Side chains at a minibinder's interface with ParE

The target is plasmid stabilization protein ParE: MVKPWRLTPLAEGNLADIAVWTVDGFGQAQAIHYRDALIARINALAAGVLPHPRPCSVLMQPRSSISRLTYFREGGHYIIMRETDELLEIIGFLHESSNLPDLLEALS

The starting minibinder is: MSLETLREFIFFLGAAKRIILKFKKAGKGSKKSKKAVKKMKKAEQRFADAIKKGESDEKIKKLALEAYKVIKDFADEDDLKKLTDANEKFLAQ

A model of the two together, with the target as the first chain:
């Protein structure tokens, strides 16, 4: 039994950017493989399989307000999520080298 | 863009890039082949940019069809099938 999940419009745009970048740098086969890895990770997260995502608050400055977002790193990207009892919502895919505190503050 | 649309986008890009590379190589840098390659790359780029910018589905599908029309005439039989299949599946999304 897997909790339903969906991508936000922002997450969809992030995936399109990743796809173009990966095809350009690594080719079609690697782009498909990476897409499949991200989806497989989301399915595992939706199913509650270990390891679990971590609160984004651990990435933010101590002065941050409470954030309900979680993250999980797959490959070179952070999967940013918001989870309720009914839905796992994929908020975005942020590159591991991004200015995460600024980006996460804007999302929360 | 749905995950299935993203998959077909990747397949389309891969096929398009392979066709362009093969045509460029076969043309051995001739002026005529360079012009054709430039036209194909521009059409592919417009389509890819529209997807990255999150343009409307209508505009994205229009640009996909435009890129297909420009590129298909330069493909061998195997690459044409791959490009056509991806284009049809993408437009059906």
């Amino acid at each position: 039994m897997v909790k339903p999940w969906r991508l936000t419009p922002l997450a969809e745009g992030n995936l399109a950017d990743i796809a173009v970048w990966t095809v350009d740098g690594f080719g079609q086969a690697q782009a498909i493989h990476y897409r499949d890895a991200l989806i497989a990770r989301i399915n595992a997260l939706a199913a509650g399989v270990l390891p679990h995502p971590r609160p984004c608050s651990v990435l933010m400055q101590p002065r941050s307000s409470i954030s309900r977002l979680t993250y999980f790193r797959e490959g070179g990207h952070y999967i940013i999520m918001r989870e309720t009892d009914e839905l796992l919502e994929i908020i975005g895919f942020l590159h591991e080298s991004s200015n995460l505190p600024d980006l996460l503050e804007a999302l929360s | 863009m749905s995950l299935e649309t993203l998959r077909e986008f990747i397949f389309f890009l891969g096929a398009a890039k392979r066709i362009i590379l093969k045509f460029k190589k076969a043309g051995k840098g001739s002026k005529k082949s360079k012009k054709a390659v430039k036209k194909m790359k521009k059409a592919e780029q417009r389509f890819a940019d529209a997807i990255k910018k999150g343009e409307s589905d209508e505009k994205i599908k229009k640009l996909a069809l435009e890129a297909y029309k420009v590129i298909k005439d330069f493909a061998d039989e195997d690459d044409l099938k791959k490009l056509t299949d991806a284009n049809e599946k993408f437009l059906a999304q």

All structures and binding effects here are computed, not measured, and may be mistaken.

Is the binder carrying M1Y and K52I predicted to bind ParE less well than the starting design?

Prediction: Yes, far less well. At the start, the binder's loop residue Met1 makes a backbone hydrogen bond to target Glu12 and touches Ala16, while Lys52, in the binder's second helix, rests against target Val20. The variant cannot be placed reliably on ParE, and either mutation could be responsible. Neither is kept.

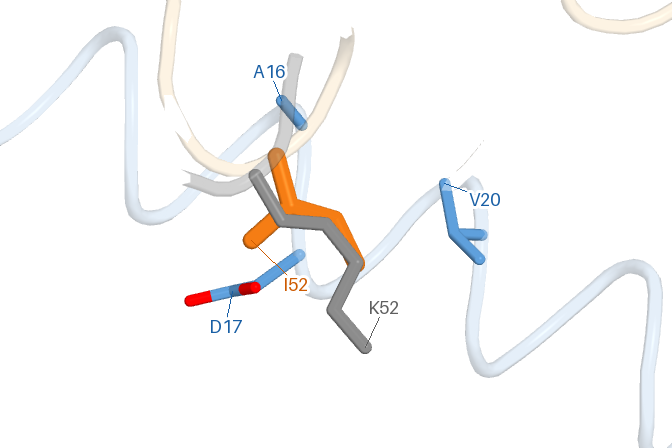
K52I beside target Ala16, Asp17 and Val20, with the old side chain gray, the new one orange and target residues blue. Here and below, any dashes link polar atoms that lie close in one sampled model; some don't hold up in repeat predictions, and the text doesn't count them.

What is the expected binding outcome of R7W?

Prediction: Probably much diminished binding. Arg7, in the binder's first helix, lies against target Arg35. With tryptophan there, no dependable arrangement emerges, perhaps because the broad, rigid ring cannot fit where a flexible chain does. Arg7 stays.

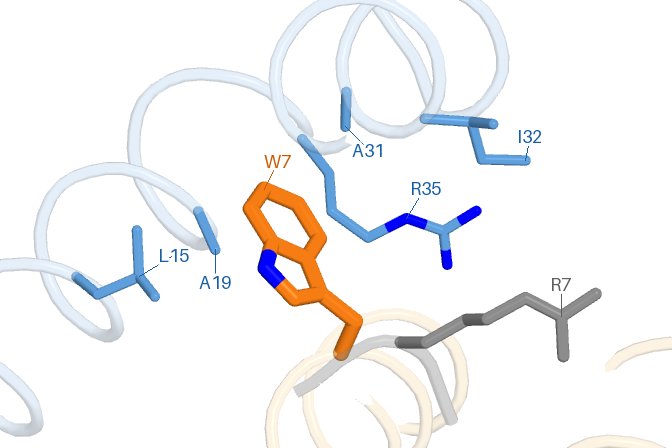
R7W with target Leu15, Ala19, Ala31, Ile32 and Arg35.

Does L6P give better predicted affinity than the starting design has?

Prediction: No, far poorer affinity. Binder Leu6 nestles among target Leu15, Ala19 and Arg35, whereas the proline variant has no trustworthy placement. Proline lacks both leucine's reach and the backbone hydrogen that a helix needs, so it may distort the first helix as well as leave a gap. Leu6 stays.

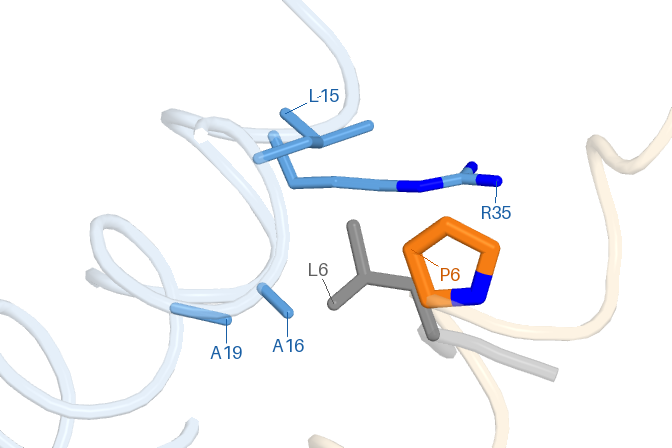
L6P with target Leu15, Ala16, Ala19 and Arg35.

Is the design with M1Y and E4V expected to bind less well than the start?

Prediction: Yes, much less well. Binder Glu4 only grazes target Arg35 beforehand, and the variant's contacts are too uncertain to read. Both designs containing Tyr1 fare badly, which casts suspicion on a bulky ring near target Glu12 and Ala16, but neither tests it alone. The starting design stands.

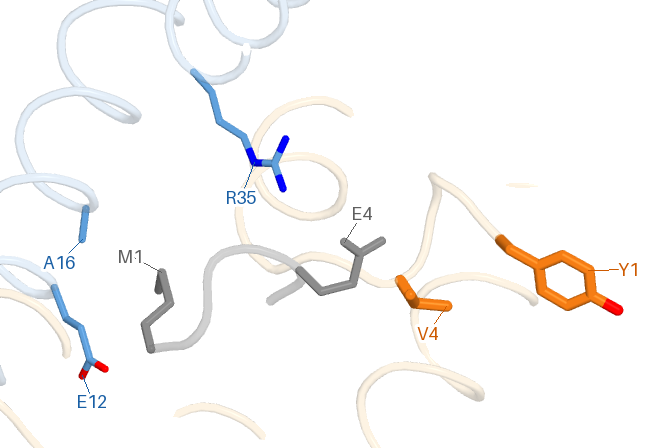
M1Y and E4V, laid onto the earlier design's pose, near target Glu12, Ala16 and Arg35.

What should we expect I51A to do to binding?

Prediction: Probably improve it greatly. In the binder's second helix, isoleucine and alanine alike only brush target Ala16. The gains lie elsewhere: binder Lys52 now leans on target Asp17, and binder Phe11 gains a backbone hydrogen bond to target Gln28. Small, helix-friendly alanine may let the binder settle more comfortably against ParE. I51A is carried forward.

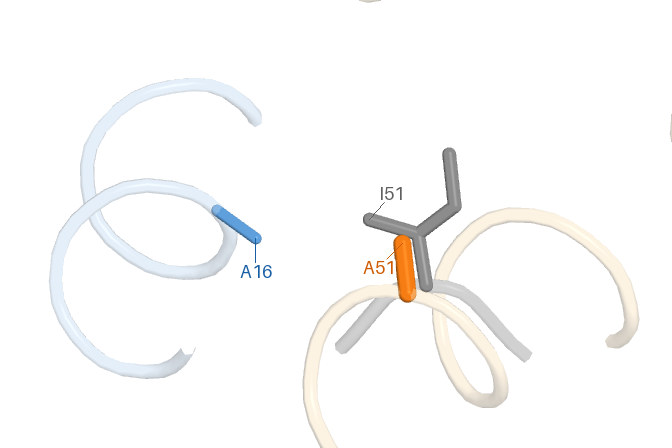
I51A beside target Ala16.

Does K52L give better modelled affinity than the best design so far has?

Prediction: No, much poorer affinity. Binder Lys52 now lies along target Ala16, Asp17 and Val20, forming a salt bridge with Asp17. The leucine variant finds no convincing position. Leucine offers hydrocarbon but no charge, so the likely cost is leaving that aspartate without its partner, as the earlier isoleucine would too. Lys52 stays.

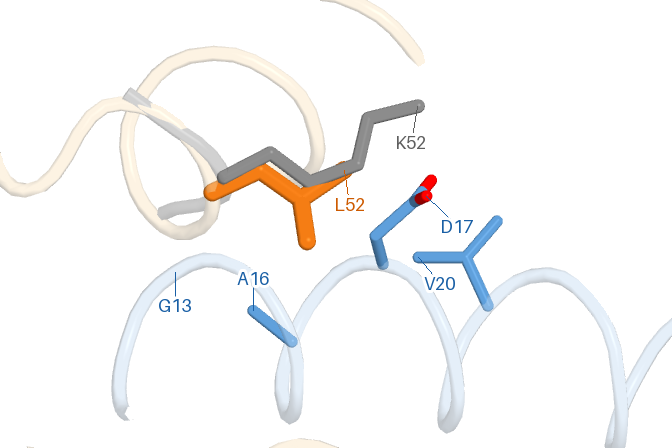
K52L, laid onto the earlier design's pose, near target Gly13, Ala16, Asp17 and Val20.

Is the L3M variant predicted to bind less well than the best design so far?

Prediction: No, it binds better. Leu3, early in the binder's first helix, touches target Trp5, Leu7 and Ile39. Met3 keeps Ile39 and the backbone hydrogen bond to target Arg35, but trades the strand residues Trp5 and Leu7 for helical Leu15. Binder Glu4 also gains a salt bridge with Arg35. Methionine's unbranched chain may follow this hydrophobic patch more easily. L3M joins I51A.

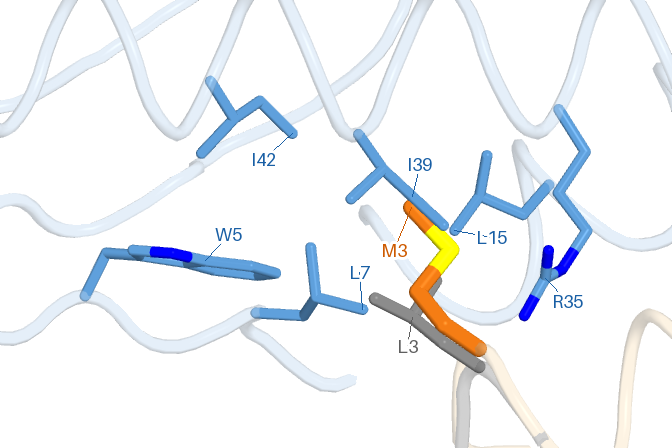
L3M among target Trp5, Leu7, Leu15, Arg35, Ile39 and Ile42.

What is the expected binding outcome of E4Y together with R7E?

Prediction: Probably sharply diminished binding. Binder Tyr4 scarcely reaches target Arg35, so the salt bridge disappears, and binder position 7 shifts from Arg35 to target Ile32. A new contact between binder Phe9 and target Ala16 does not compensate. A looser hold around Arg35 may be the cause, though the mutations' effects cannot be separated. Both are dropped.

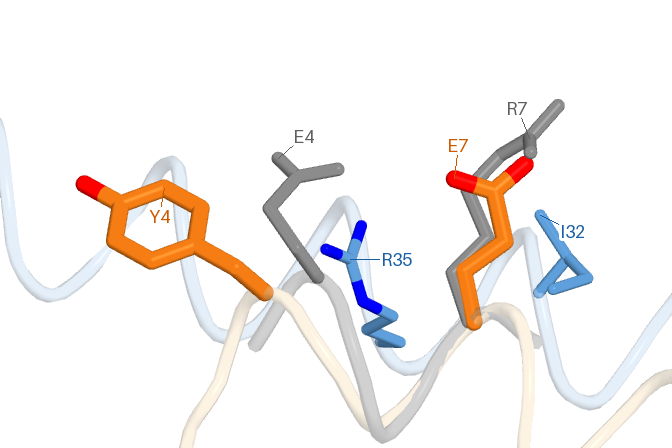
E4Y and R7E with target Ile32 and Arg35.

Does T5A raise predicted affinity above that of the best design so far?

Prediction: No, affinity is about equal. Neither threonine nor alanine at this first-helix position touches ParE consistently. Binder Met3 and Phe9 pick up target Leu7 and Ala16 respectively, while binder Phe11 loses its hydrogen bond to target Gln28, with no evident net effect. Thr5 stays.

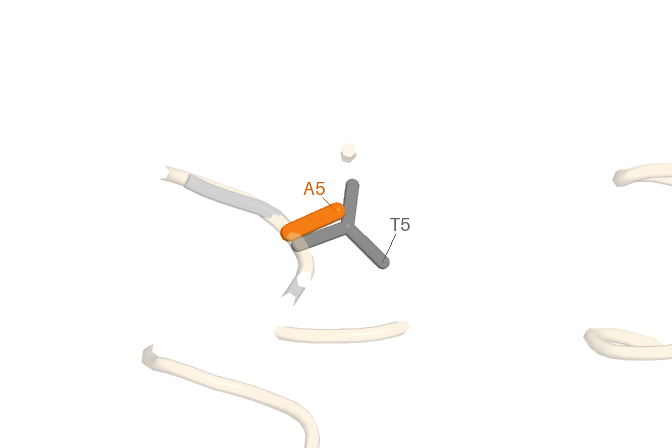
T5A, with no target residue close enough to be drawn.

Is the I10V variant expected to bind less well than the best design so far?

Prediction: Yes, less well. Ile10, in the binder's first helix, sits among target Ala19, Gln28, Ala31, Ile32 and Arg35. Valine, a carbon shorter, no longer reaches Ala19 or Arg35. Both side chains are hydrophobic, so size appears to matter in this pocket. Ile10 stays.

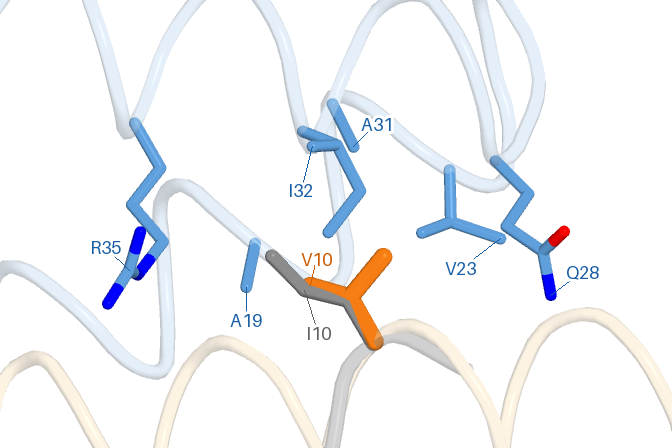
I10V among target Ala19, Val23, Gln28, Ala31, Ile32 and Arg35.

What should we expect of binding with R7L?

Prediction: Probably little change. Binder Leu7 still lies against target Arg35 and adds Ile32, and binder Phe9 reaches target Ala16, but the binder's Glu4 salt bridge is lost. Extra packing may offset that loss. Position 7 apparently can do without a positive charge, although tryptophan suits it poorly. R7L is not adopted.

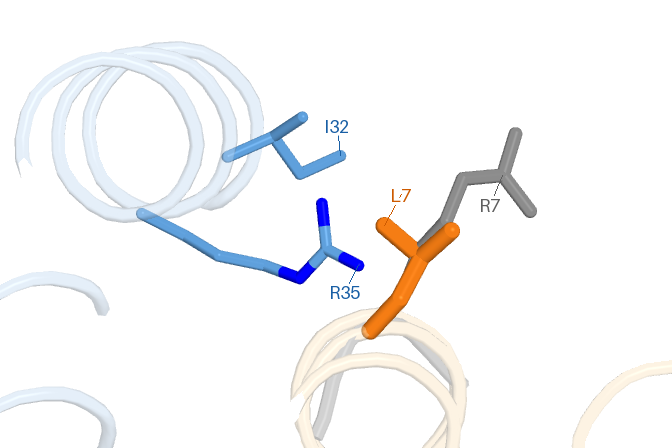
R7L beside target Ile32 and Arg35.

Does M3R give better computed affinity than the best design so far has?

Prediction: No, far poorer affinity. Binder Arg3 keeps the backbone hydrogen bond and the contact with target Ile39, but exchanges target Leu15 for Trp5. Binder Glu4 and Arg7 both lose their hold on target Arg35. A positive charge probably sits badly in a hydrophobic patch beside another arginine. Met3 stays.

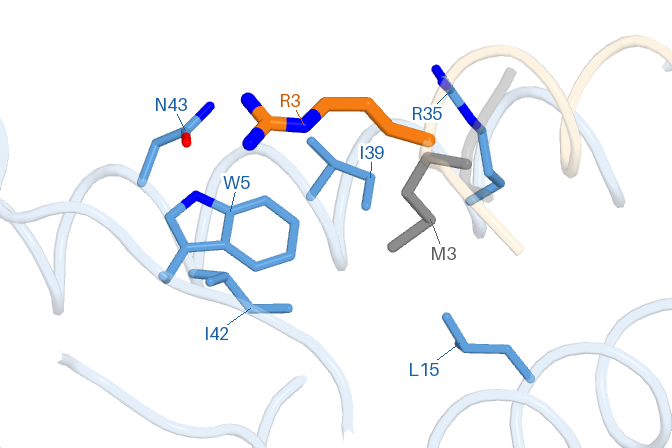
M3R among target Trp5, Leu15, Arg35, Ile39, Ile42 and Asn43.

Is the F11M variant predicted to bind less well than the best design so far?

Prediction: No, about as well. Like phenylalanine, binder Met11 rests on target Gln28 and Ile32 and makes the backbone hydrogen bond to Gln28. An aromatic ring seems unnecessary when another sizeable nonpolar chain covers the same surface. With no clear gain, Phe11 stays.

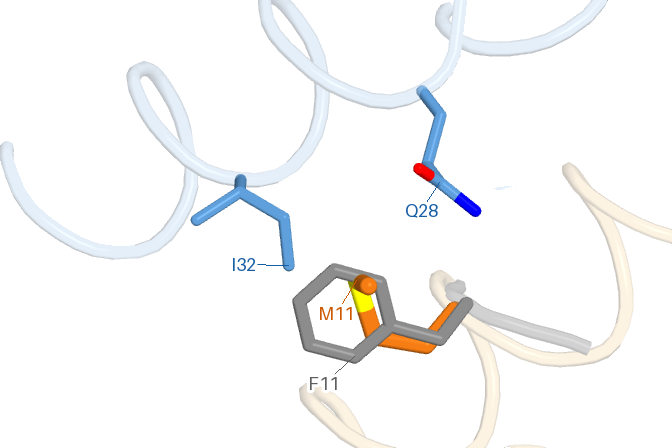
F11M beside target Gln28 and Ile32.

What is the expected binding outcome of M3S combined with I10L?

Prediction: Probably greatly diminished binding. The variant has no reliable fit from which to read contacts. Small, polar serine is unlikely to replace binder Met3 against target Leu15 and Ile39, and leucine branches differently from binder Ile10 in the pocket by target Ala31. Either or both could be responsible, and neither is kept.

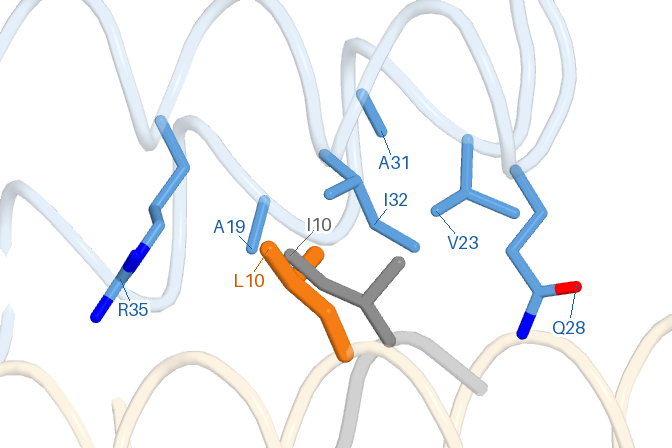
I10L among target Ala19, Val23, Gln28, Ala31, Ile32 and Arg35.

Do E44R and G54A give better predicted affinity than the best design so far has?

Prediction: Yes, better affinity. Neither original residue has a lasting contact with ParE. Now Arg44, in the binder's second helix, forms a salt bridge with target Asp24, and Ala54, in a binder loop, meets target Pro9. Binder Lys17 swaps its salt bridge with Asp24 for a hydrogen bond to that residue's backbone, while binder Phe9 and Ile10 gain target Ala16 and Val23 respectively. Both charge pairing and added packing may help, but their shares are unknown. The pair is carried forward.

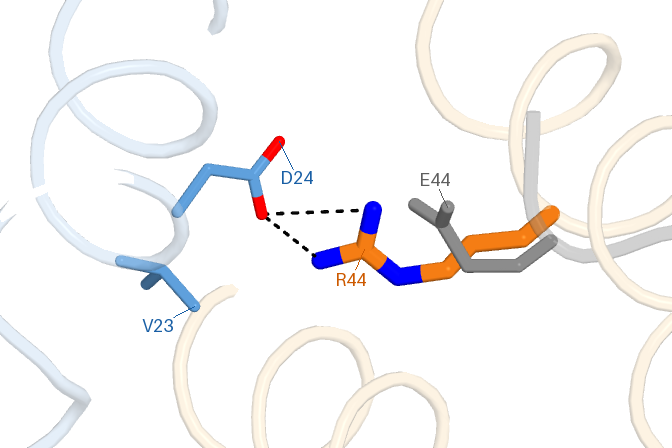
E44R beside target Val23 and Asp24.

Is the I10T variant expected to bind less well than the best design so far?

Prediction: Yes, less well. Binder Ile10 now touches target Ala19, Val23, Gln28, Ala31, Ile32 and Arg35, whereas threonine retains only Ile32. Binder Lys17 regains its salt bridge with target Asp24, but that is not enough. Like valine, threonine probably underfills the pocket, and it also brings a hydroxyl into largely nonpolar surroundings. Ile10 stays.

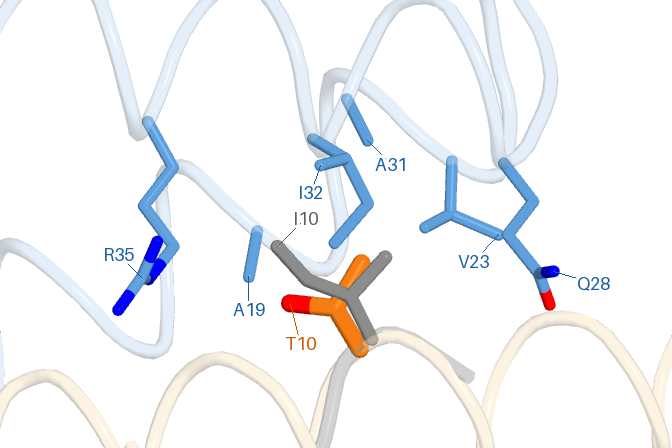
I10T among target Ala19, Val23, Gln28, Ala31, Ile32 and Arg35.

The best design overall carries L3M, E44R, I51A and G54A. It is predicted to bind far better than the start, with a confidently modelled interface. Its sequence is: MSMETLREFIFFLGAAKRIILKFKKAGKGSKKSKKAVKKMKKARQRFADAAKKAESDEKIKKLALEAYKVIKDFADEDDLKKLTDANEKFLAQ

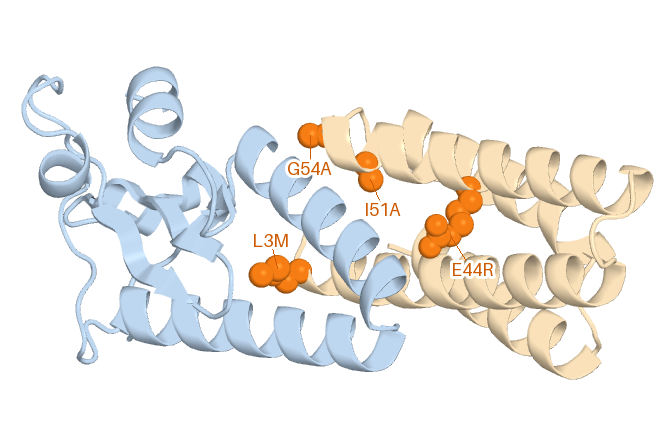
The whole final complex, with ParE pale blue, the binder pale orange and side chains that differ from the start as orange spheres.

What, then, does ParE want from a binder? The predictions favor a hydrophobic face on the binder's first helix: flexible Met3 against target Leu15 and Ile39, Leu6 against target Leu15 and Arg35, and Ile10 filling the pocket between target Ala19 and Ile32. On the second helix they favor a small residue at 51 and a positive Lys52 beside target Asp17. Binder Arg44 near target Asp24 and binder Ala54 on target Pro9 are favored as a pair.

The binder tolerates alanine at 5, leucine at 7 and methionine at 11. The predictions argue against arginine at 3, proline at 6, a bulky ring at 7, a shorter side chain at 10, and a purely hydrophobic one at 52. Tyrosine at 1 is also suspect, though it is never tested alone.